Biochemist: What is the target, and where is the nanobody meant to sit?

Structural biologist: It is a nuclear transport factor 2 family protein, possibly just one domain of it. The site spans several strands, a helix and nearby loops. The structures and binding effects are all computed estimates, which experiments would have to confirm.

Biochemist: Here are the sequences, each numbered sequentially rather than by an antibody scheme.

Target: MTSDERLSTAVDIYFRALHGCDGDLLDAVFHPTASLFDVDDGYVRVDPYPIWRQEVVSRPSPAAAGQQRDDNVVAVHWLSASCATVHVRLRILDQIFVDHLSFVLDDGRFRIVAKTWHLERTT

Starting nanobody: QVQLQESGGGLVQAGGSLRLSCKASGITITDYKMTWYRQAPGKERELVALILDDEHKYTVDSVKGRFTISRDNVQNTVYLEMNNLKPEDTAVYYCNARHITTIKSYWGQGTQVTVSS

What happens with binder histidine 56 to methionine?

Structural biologist: The mutant ranks far lower, so the starting design remains the current lead. His56, in CDR2, rests against Gln54 on the target's helix, whereas methionine yields no reliable model of the complex. A flexible, nonpolar chain may be a poor substitute for a polar ring beside that amide.

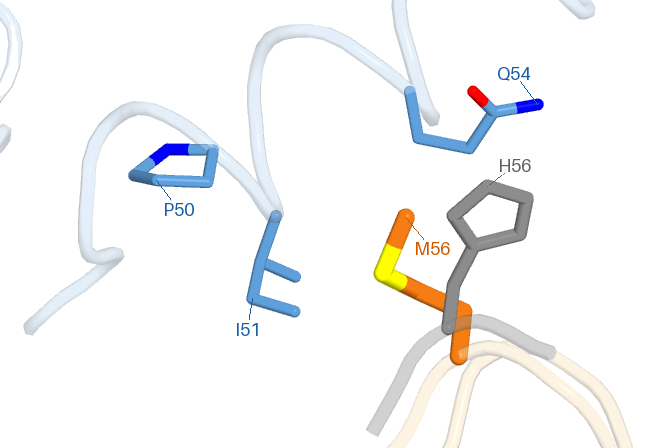
Histidine 56 to methionine near target Pro50, Ile51 and Gln54, with the old side chain gray, the new one orange and target residues blue. Throughout, dashed lines are the polar contacts of just the one model drawn; some don't hold up in repeat predictions, and the text doesn't count them.

Biochemist: And next door, lysine 57 to threonine?

Structural biologist: Predicted affinity is essentially unchanged, and lysine stays. Either residue only grazes target Ile51, so there is probably little to gain or lose.

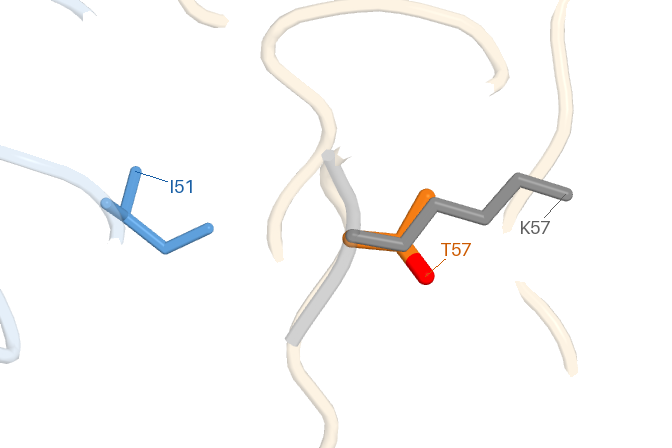
Lysine 57 to threonine beside target Ile51.

Biochemist: What about leucine 50 to tryptophan, isoleucine 100 to asparagine and threonine 102 to glutamine together?

Structural biologist: They are predicted to impair binding severely, and no dependable binding mode emerges. In the current lead, Leu50 lies against target Pro48 and Ile51, Ile100 skims the surface, and the Thr102 backbone hydrogen bonds to target Gln95. Tryptophan could crowd the leucine's space, but the substitutions cannot be judged separately.

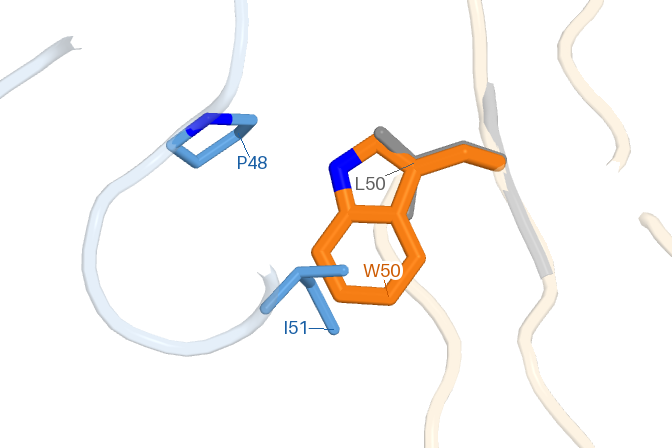
Leucine 50 to tryptophan, overlaid on the earlier design's pose, near target Pro48 and Ile51.

Biochemist: How does tyrosine 58 to histidine fare?

Structural biologist: It is predicted to bind much more tightly and becomes the current lead. Both rings at this CDR2 position meet target Pro48 and Ile51, so the local contacts do not explain the gain. Elsewhere, binder Asn96 gains a hydrogen bond to target Arg45 while Ser105 loses one, and binder Arg98 trades a salt bridge with Glu55 for one with Asp38. Binder Lys33 also approaches the like-charged Arg45. Perhaps the smaller ring lets the nanobody settle differently.

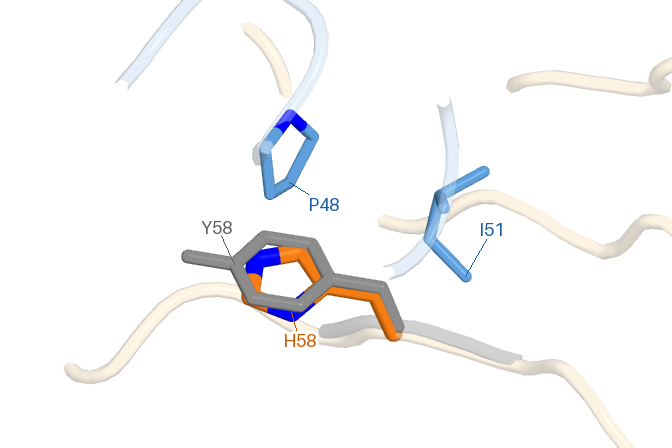
Tyrosine 58 to histidine beside target Pro48 and Ile51.

Biochemist: Suppose we combine threonine 28 to serine, histidine 58 to tyrosine and isoleucine 103 to histidine.

Structural biologist: Predicted affinity decreases, so none is kept. Position 28 has no lasting target contact either way. In CDR3, Ile103 touches the target's hydrophobic Phe97, Trp117 and Leu119, while the more polar histidine misses Leu119. Undoing the favorable substitution at 58 could account for the decline by itself.

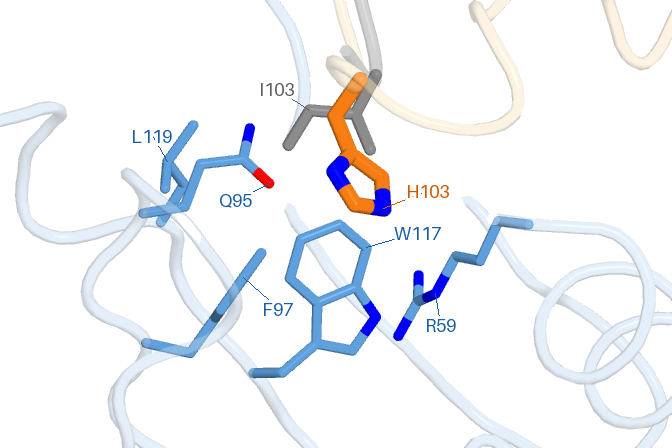
Isoleucine 103 to histidine among target Phe97, Trp117 and Leu119.

Biochemist: And leucine 50 to glutamate, leucine 52 to lysine and threonine 101 to serine?

Structural biologist: This mutant ranks far below the current lead, and its placement on the target is uncertain. Leu50 had covered target Ile51, Leu52 had leaned on Gln54 and Glu55, and Thr101 had made only glancing contact. Putting charges where leucines meet the helix may be costly, though no substitution is isolated.

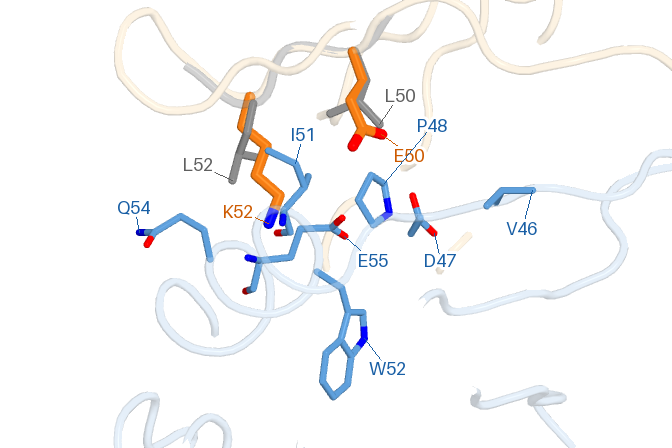
Leucine 52 to lysine and leucine 50 to glutamate, overlaid on the earlier design's pose, near target Ile51, Gln54 and Glu55.

Biochemist: What of leucine 50 to isoleucine, leucine 52 to phenylalanine and arginine 98 to leucine?

Structural biologist: The set is expected to reduce affinity sharply, again without a trustworthy complex. Binder Arg98 forms salt bridges with target Asp38 and Asp40, which leucine cannot replace. That is a plausible cause, but reshaping both leucines against the helix could matter too.

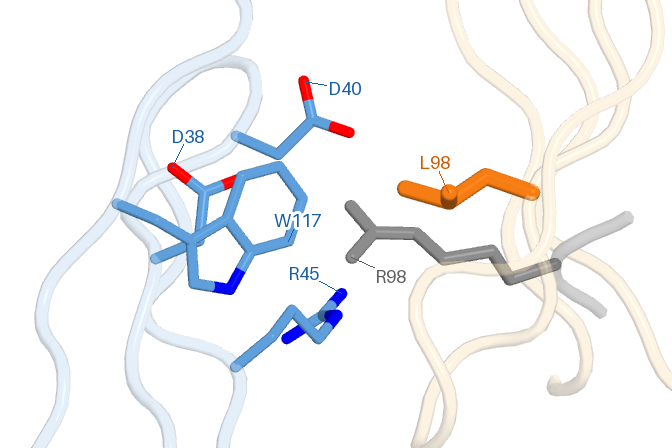
Arginine 98 to leucine near target Asp38, Asp40, Arg45 and Trp117.

Biochemist: Then isoleucine 100 to tyrosine?

Structural biologist: It is predicted to bind more weakly. The Ile100 backbone hydrogen bonds to target Arg59; tyrosine loses that bond and lies against Glu55. Its bulky ring may fit awkwardly here.

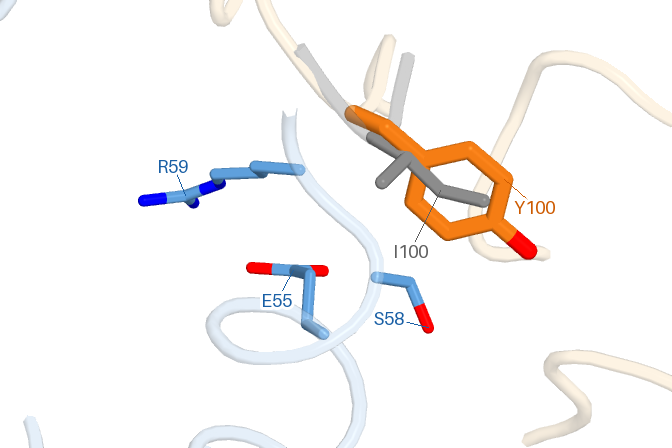
Isoleucine 100 to tyrosine near target Glu55, Ser58 and Arg59.

Biochemist: And isoleucine 100 to methionine?

Structural biologist: That ranks about level, and isoleucine stays. Methionine just brushes target Ser58 and Arg59, while binder Leu47 gains contact with Pro48. The backbone bond disappears here too, so its loss alone seems not to explain the tyrosine result.

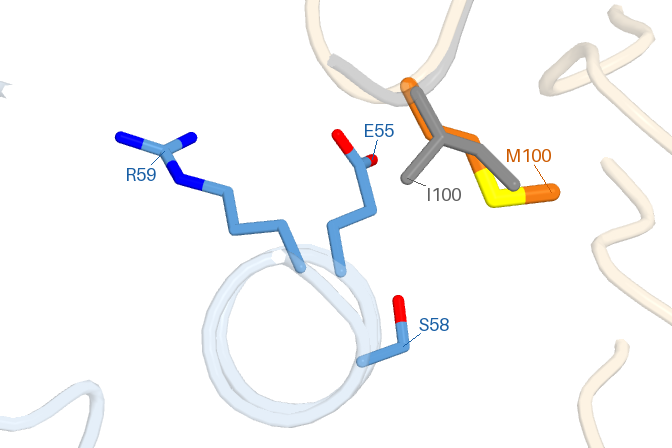
Isoleucine 100 to methionine near target Glu55, Ser58 and Arg59.

Biochemist: What does isoleucine 103 to phenylalanine do?

Structural biologist: It is expected to enhance affinity, and this mutant becomes the current lead. Phenylalanine keeps contact with target Phe97 and Trp117 but gives up Leu119. I infer that a broad, nonpolar ring suits those aromatic neighbors well enough to compensate.

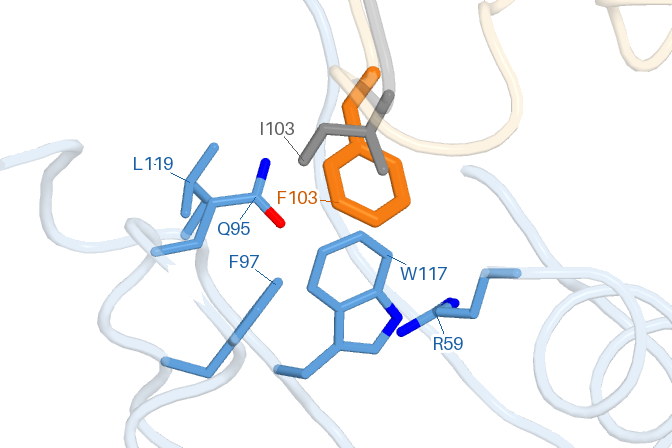
Isoleucine 103 to phenylalanine among target Phe97, Trp117 and Leu119.

Biochemist: How about serine 105 to glycine?

Structural biologist: No real change in binding is predicted, so serine is retained. Its hydrogen bond to target Asp40 goes, but binder Asn96 and Trp107 gain bonds to that residue, the latter to its backbone. They may make up the difference.

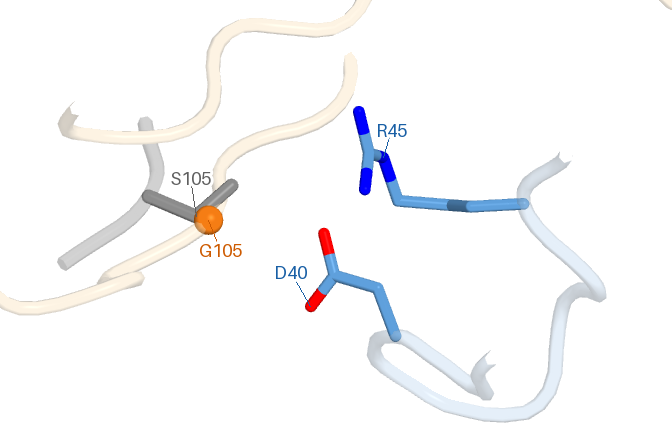
Serine 105 to glycine near target Asp40 and Arg45.

Biochemist: And binder aspartate 54 to glutamate?

Structural biologist: Predicted affinity holds steady, and aspartate stays. Neither acid makes sustained contact with the target. Binder Arg98 loses its salt bridge to Asp40, apparently at little cost.

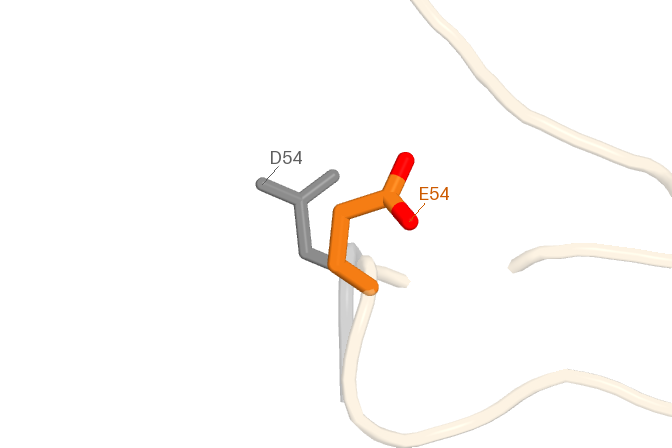
Aspartate 54 to glutamate, with no target residue close enough to draw.

Biochemist: What about aspartate 53 to alanine, threonine 102 to glutamine and phenylalanine 103 to leucine?

Structural biologist: Together they are predicted to impair binding greatly. Position 53 loses a faint contact with target Gln54, position 102 stays peripheral, and Leu103 still reaches Phe97 and Trp117. The binder's framework Arg45 loses a hydrogen bond to target Tyr43, while contacts with Pro48 and Ile51 grow. Losing the aromatic ring may contribute, but these shifts identify no single cause.

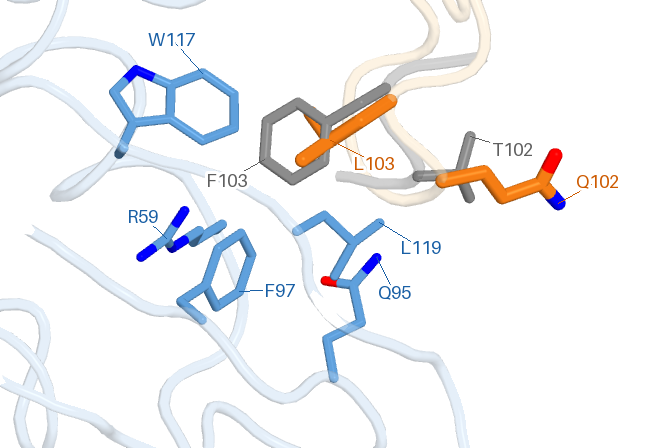
Phenylalanine 103 to leucine and threonine 102 to glutamine near target Gln95, Phe97, Trp117 and Leu119.

Biochemist: Next, threonine 35 to arginine?

Structural biologist: Predicted affinity decreases steeply. Thr35, in CDR1, scarcely reaches target Arg45. Arginine gains a salt bridge to target Asp47 but presses against Arg45, positive against positive. Binder Lys33 also loses its packing with Glu55, and the framework bond to Tyr43 goes. Repulsion and crowding probably outweigh the new bridge.

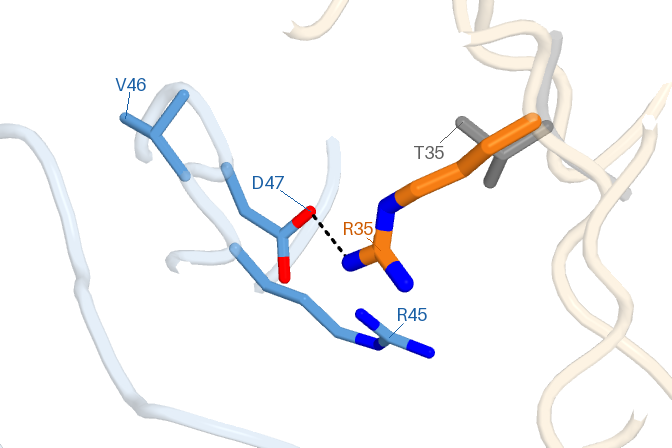
Threonine 35 to arginine near target Arg45, Val46 and Asp47.

Biochemist: And threonine 101 to isoleucine?

Structural biologist: It ranks much the same and is not adopted. The backbone hydrogen bond to target Gln95 survives, and isoleucine adds contact with the loop at Arg59 and Pro60. Extra contact evidently need not improve a prediction.

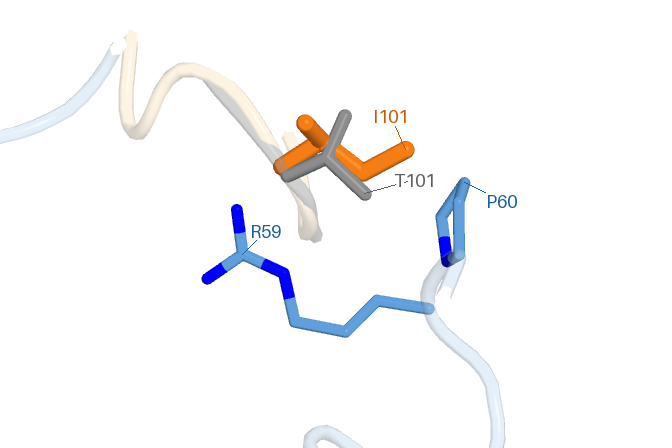
Threonine 101 to isoleucine beside target Arg59 and Pro60.

Biochemist: What does leucine 50 to phenylalanine give?

Structural biologist: A mutant predicted to bind far more weakly. Both side chains meet target Ile51, so a change of partners is not the explanation. The ring may be too large or rigid, which would also fit the tryptophan mutant.

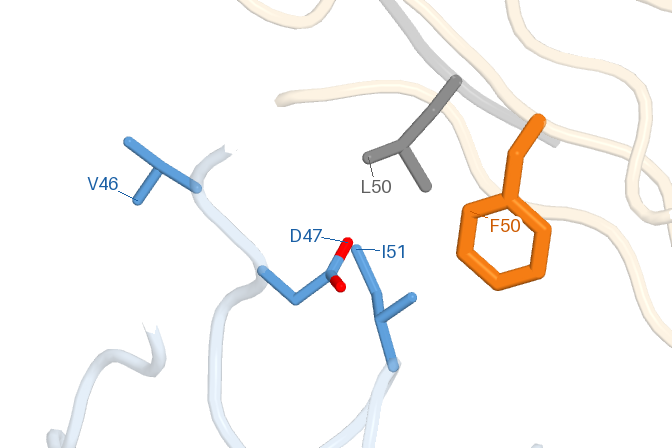
Leucine 50 to phenylalanine near target Val46, Asp47 and Ile51.

Biochemist: How about leucine 52 to serine, lysine 57 to alanine and phenylalanine 103 to asparagine?

Structural biologist: That combination ranks far lower. Ser52 gives up the leucine's contacts with target Gln54 and Glu55, Ala57 has no regular partner, and Asn103 keeps Trp117 but loses Phe97. Binder Arg98 shifts from Asp38 and Asp40 to Asp47, and Asn96 loses its bond to target Arg45. Shrinking hydrophobic side chains in separate regions may unsettle the whole interface.

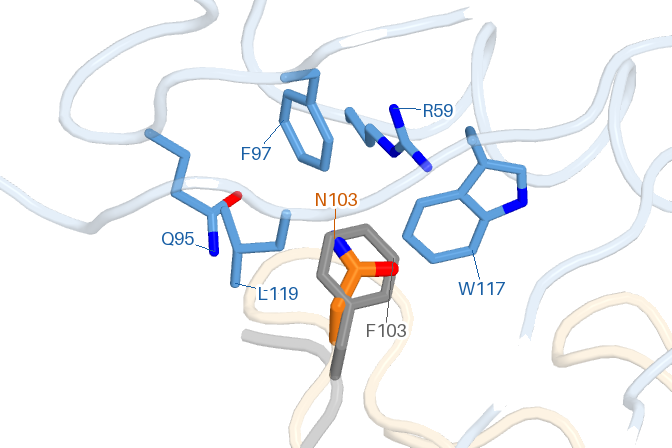
Phenylalanine 103 to asparagine near target Phe97, Trp117 and Leu119.

Biochemist: And tyrosine 32 to phenylalanine, histidine 99 to asparagine and threonine 101 to leucine?

Structural biologist: They are predicted to improve binding, and all are carried into the current lead. Positions 32 and 99 have no persistent target contact before or after. Leu101 keeps the backbone bond to target Gln95 and leans on Arg59. Binder Thr35 and Tyr37 gain hydrogen bonds to target Arg45, and Ile100 takes over packing against Glu55 from Lys33. Isoleucine at 101 made similar contacts without benefit, so I cannot credit leucine alone.

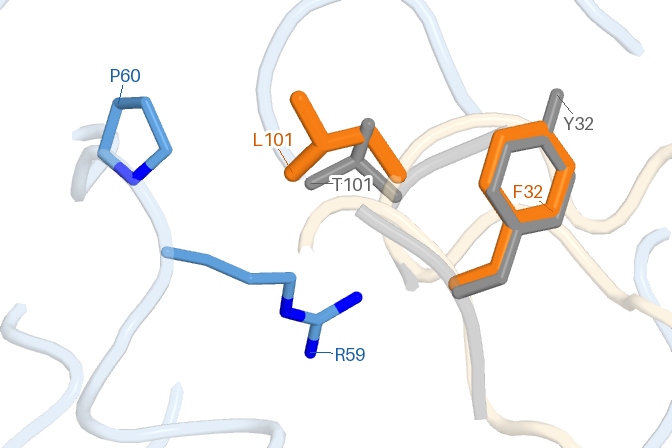
Threonine 101 to leucine and tyrosine 32 to phenylalanine, with target Arg59 and Pro60.

Biochemist: What about histidine 56 to serine?

Structural biologist: It is expected to reduce affinity substantially. Serine hardly reaches target Gln54, where histidine sat snugly. Binder Asp54 gains a hydrogen bond to that glutamine, but Thr35 and Tyr37 lose theirs to target Arg45. Taken with methionine, this suggests the histidine ring helps position the nanobody.

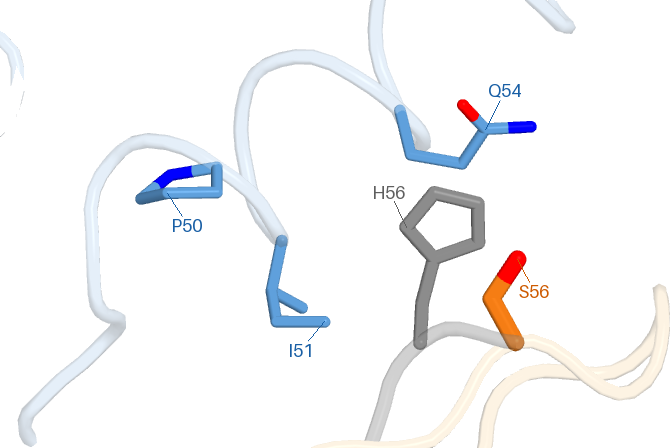
Histidine 56 to serine near target Pro50, Ile51 and Gln54.

Biochemist: Which design comes out best overall?

Structural biologist: The one carrying Phe32, His58, Asn99, Leu101 and Phe103. It ranks far higher than the start, with a confidently modelled interface.

Final nanobody: QVQLQESGGGLVQAGGSLRLSCKASGITITDFKMTWYRQAPGKERELVALILDDEHKHTVDSVKGRFTISRDNVQNTVYLEMNNLKPEDTAVYYCNARNILTFKSYWGQGTQVTVSS

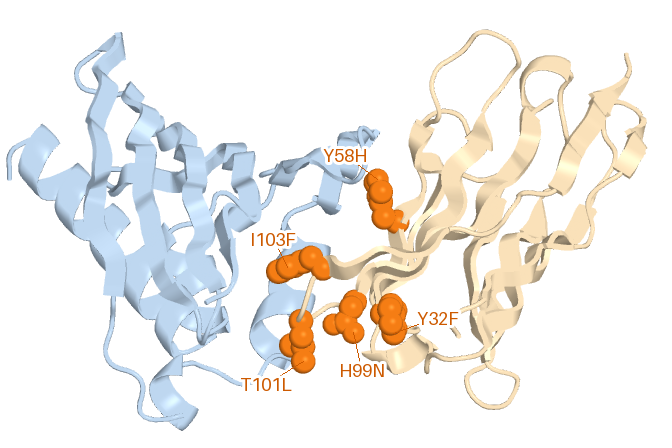
The final complex, with the target pale blue, the binder pale orange and side chains that differ from the start as orange spheres.

Biochemist: So what does this target want from a binder?

Structural biologist: Around its helix, the predictions favor leucine at binder position 50 against Ile51, histidine at 56 against Gln54, and histidine over tyrosine at 58 beside Pro48. Leu52 lies there too, though it was only replaced in combinations. Against the target's Phe97 and Trp117, they favor phenylalanine at 103.

The charged strand surface appears to suit polar partners: binder Thr35, Tyr37 and Asn96 hydrogen bond to target Arg45, Arg98 pairs with Asp38, and Lys33 with Asp47 and Glu55. Binder positions 54, 57, 101 and 105 tolerate the single substitutions tried. The predictions argue against an aromatic ring at 50, tyrosine at 100, methionine or serine at 56, and arginine at 35, where it crowds the target's own Arg45.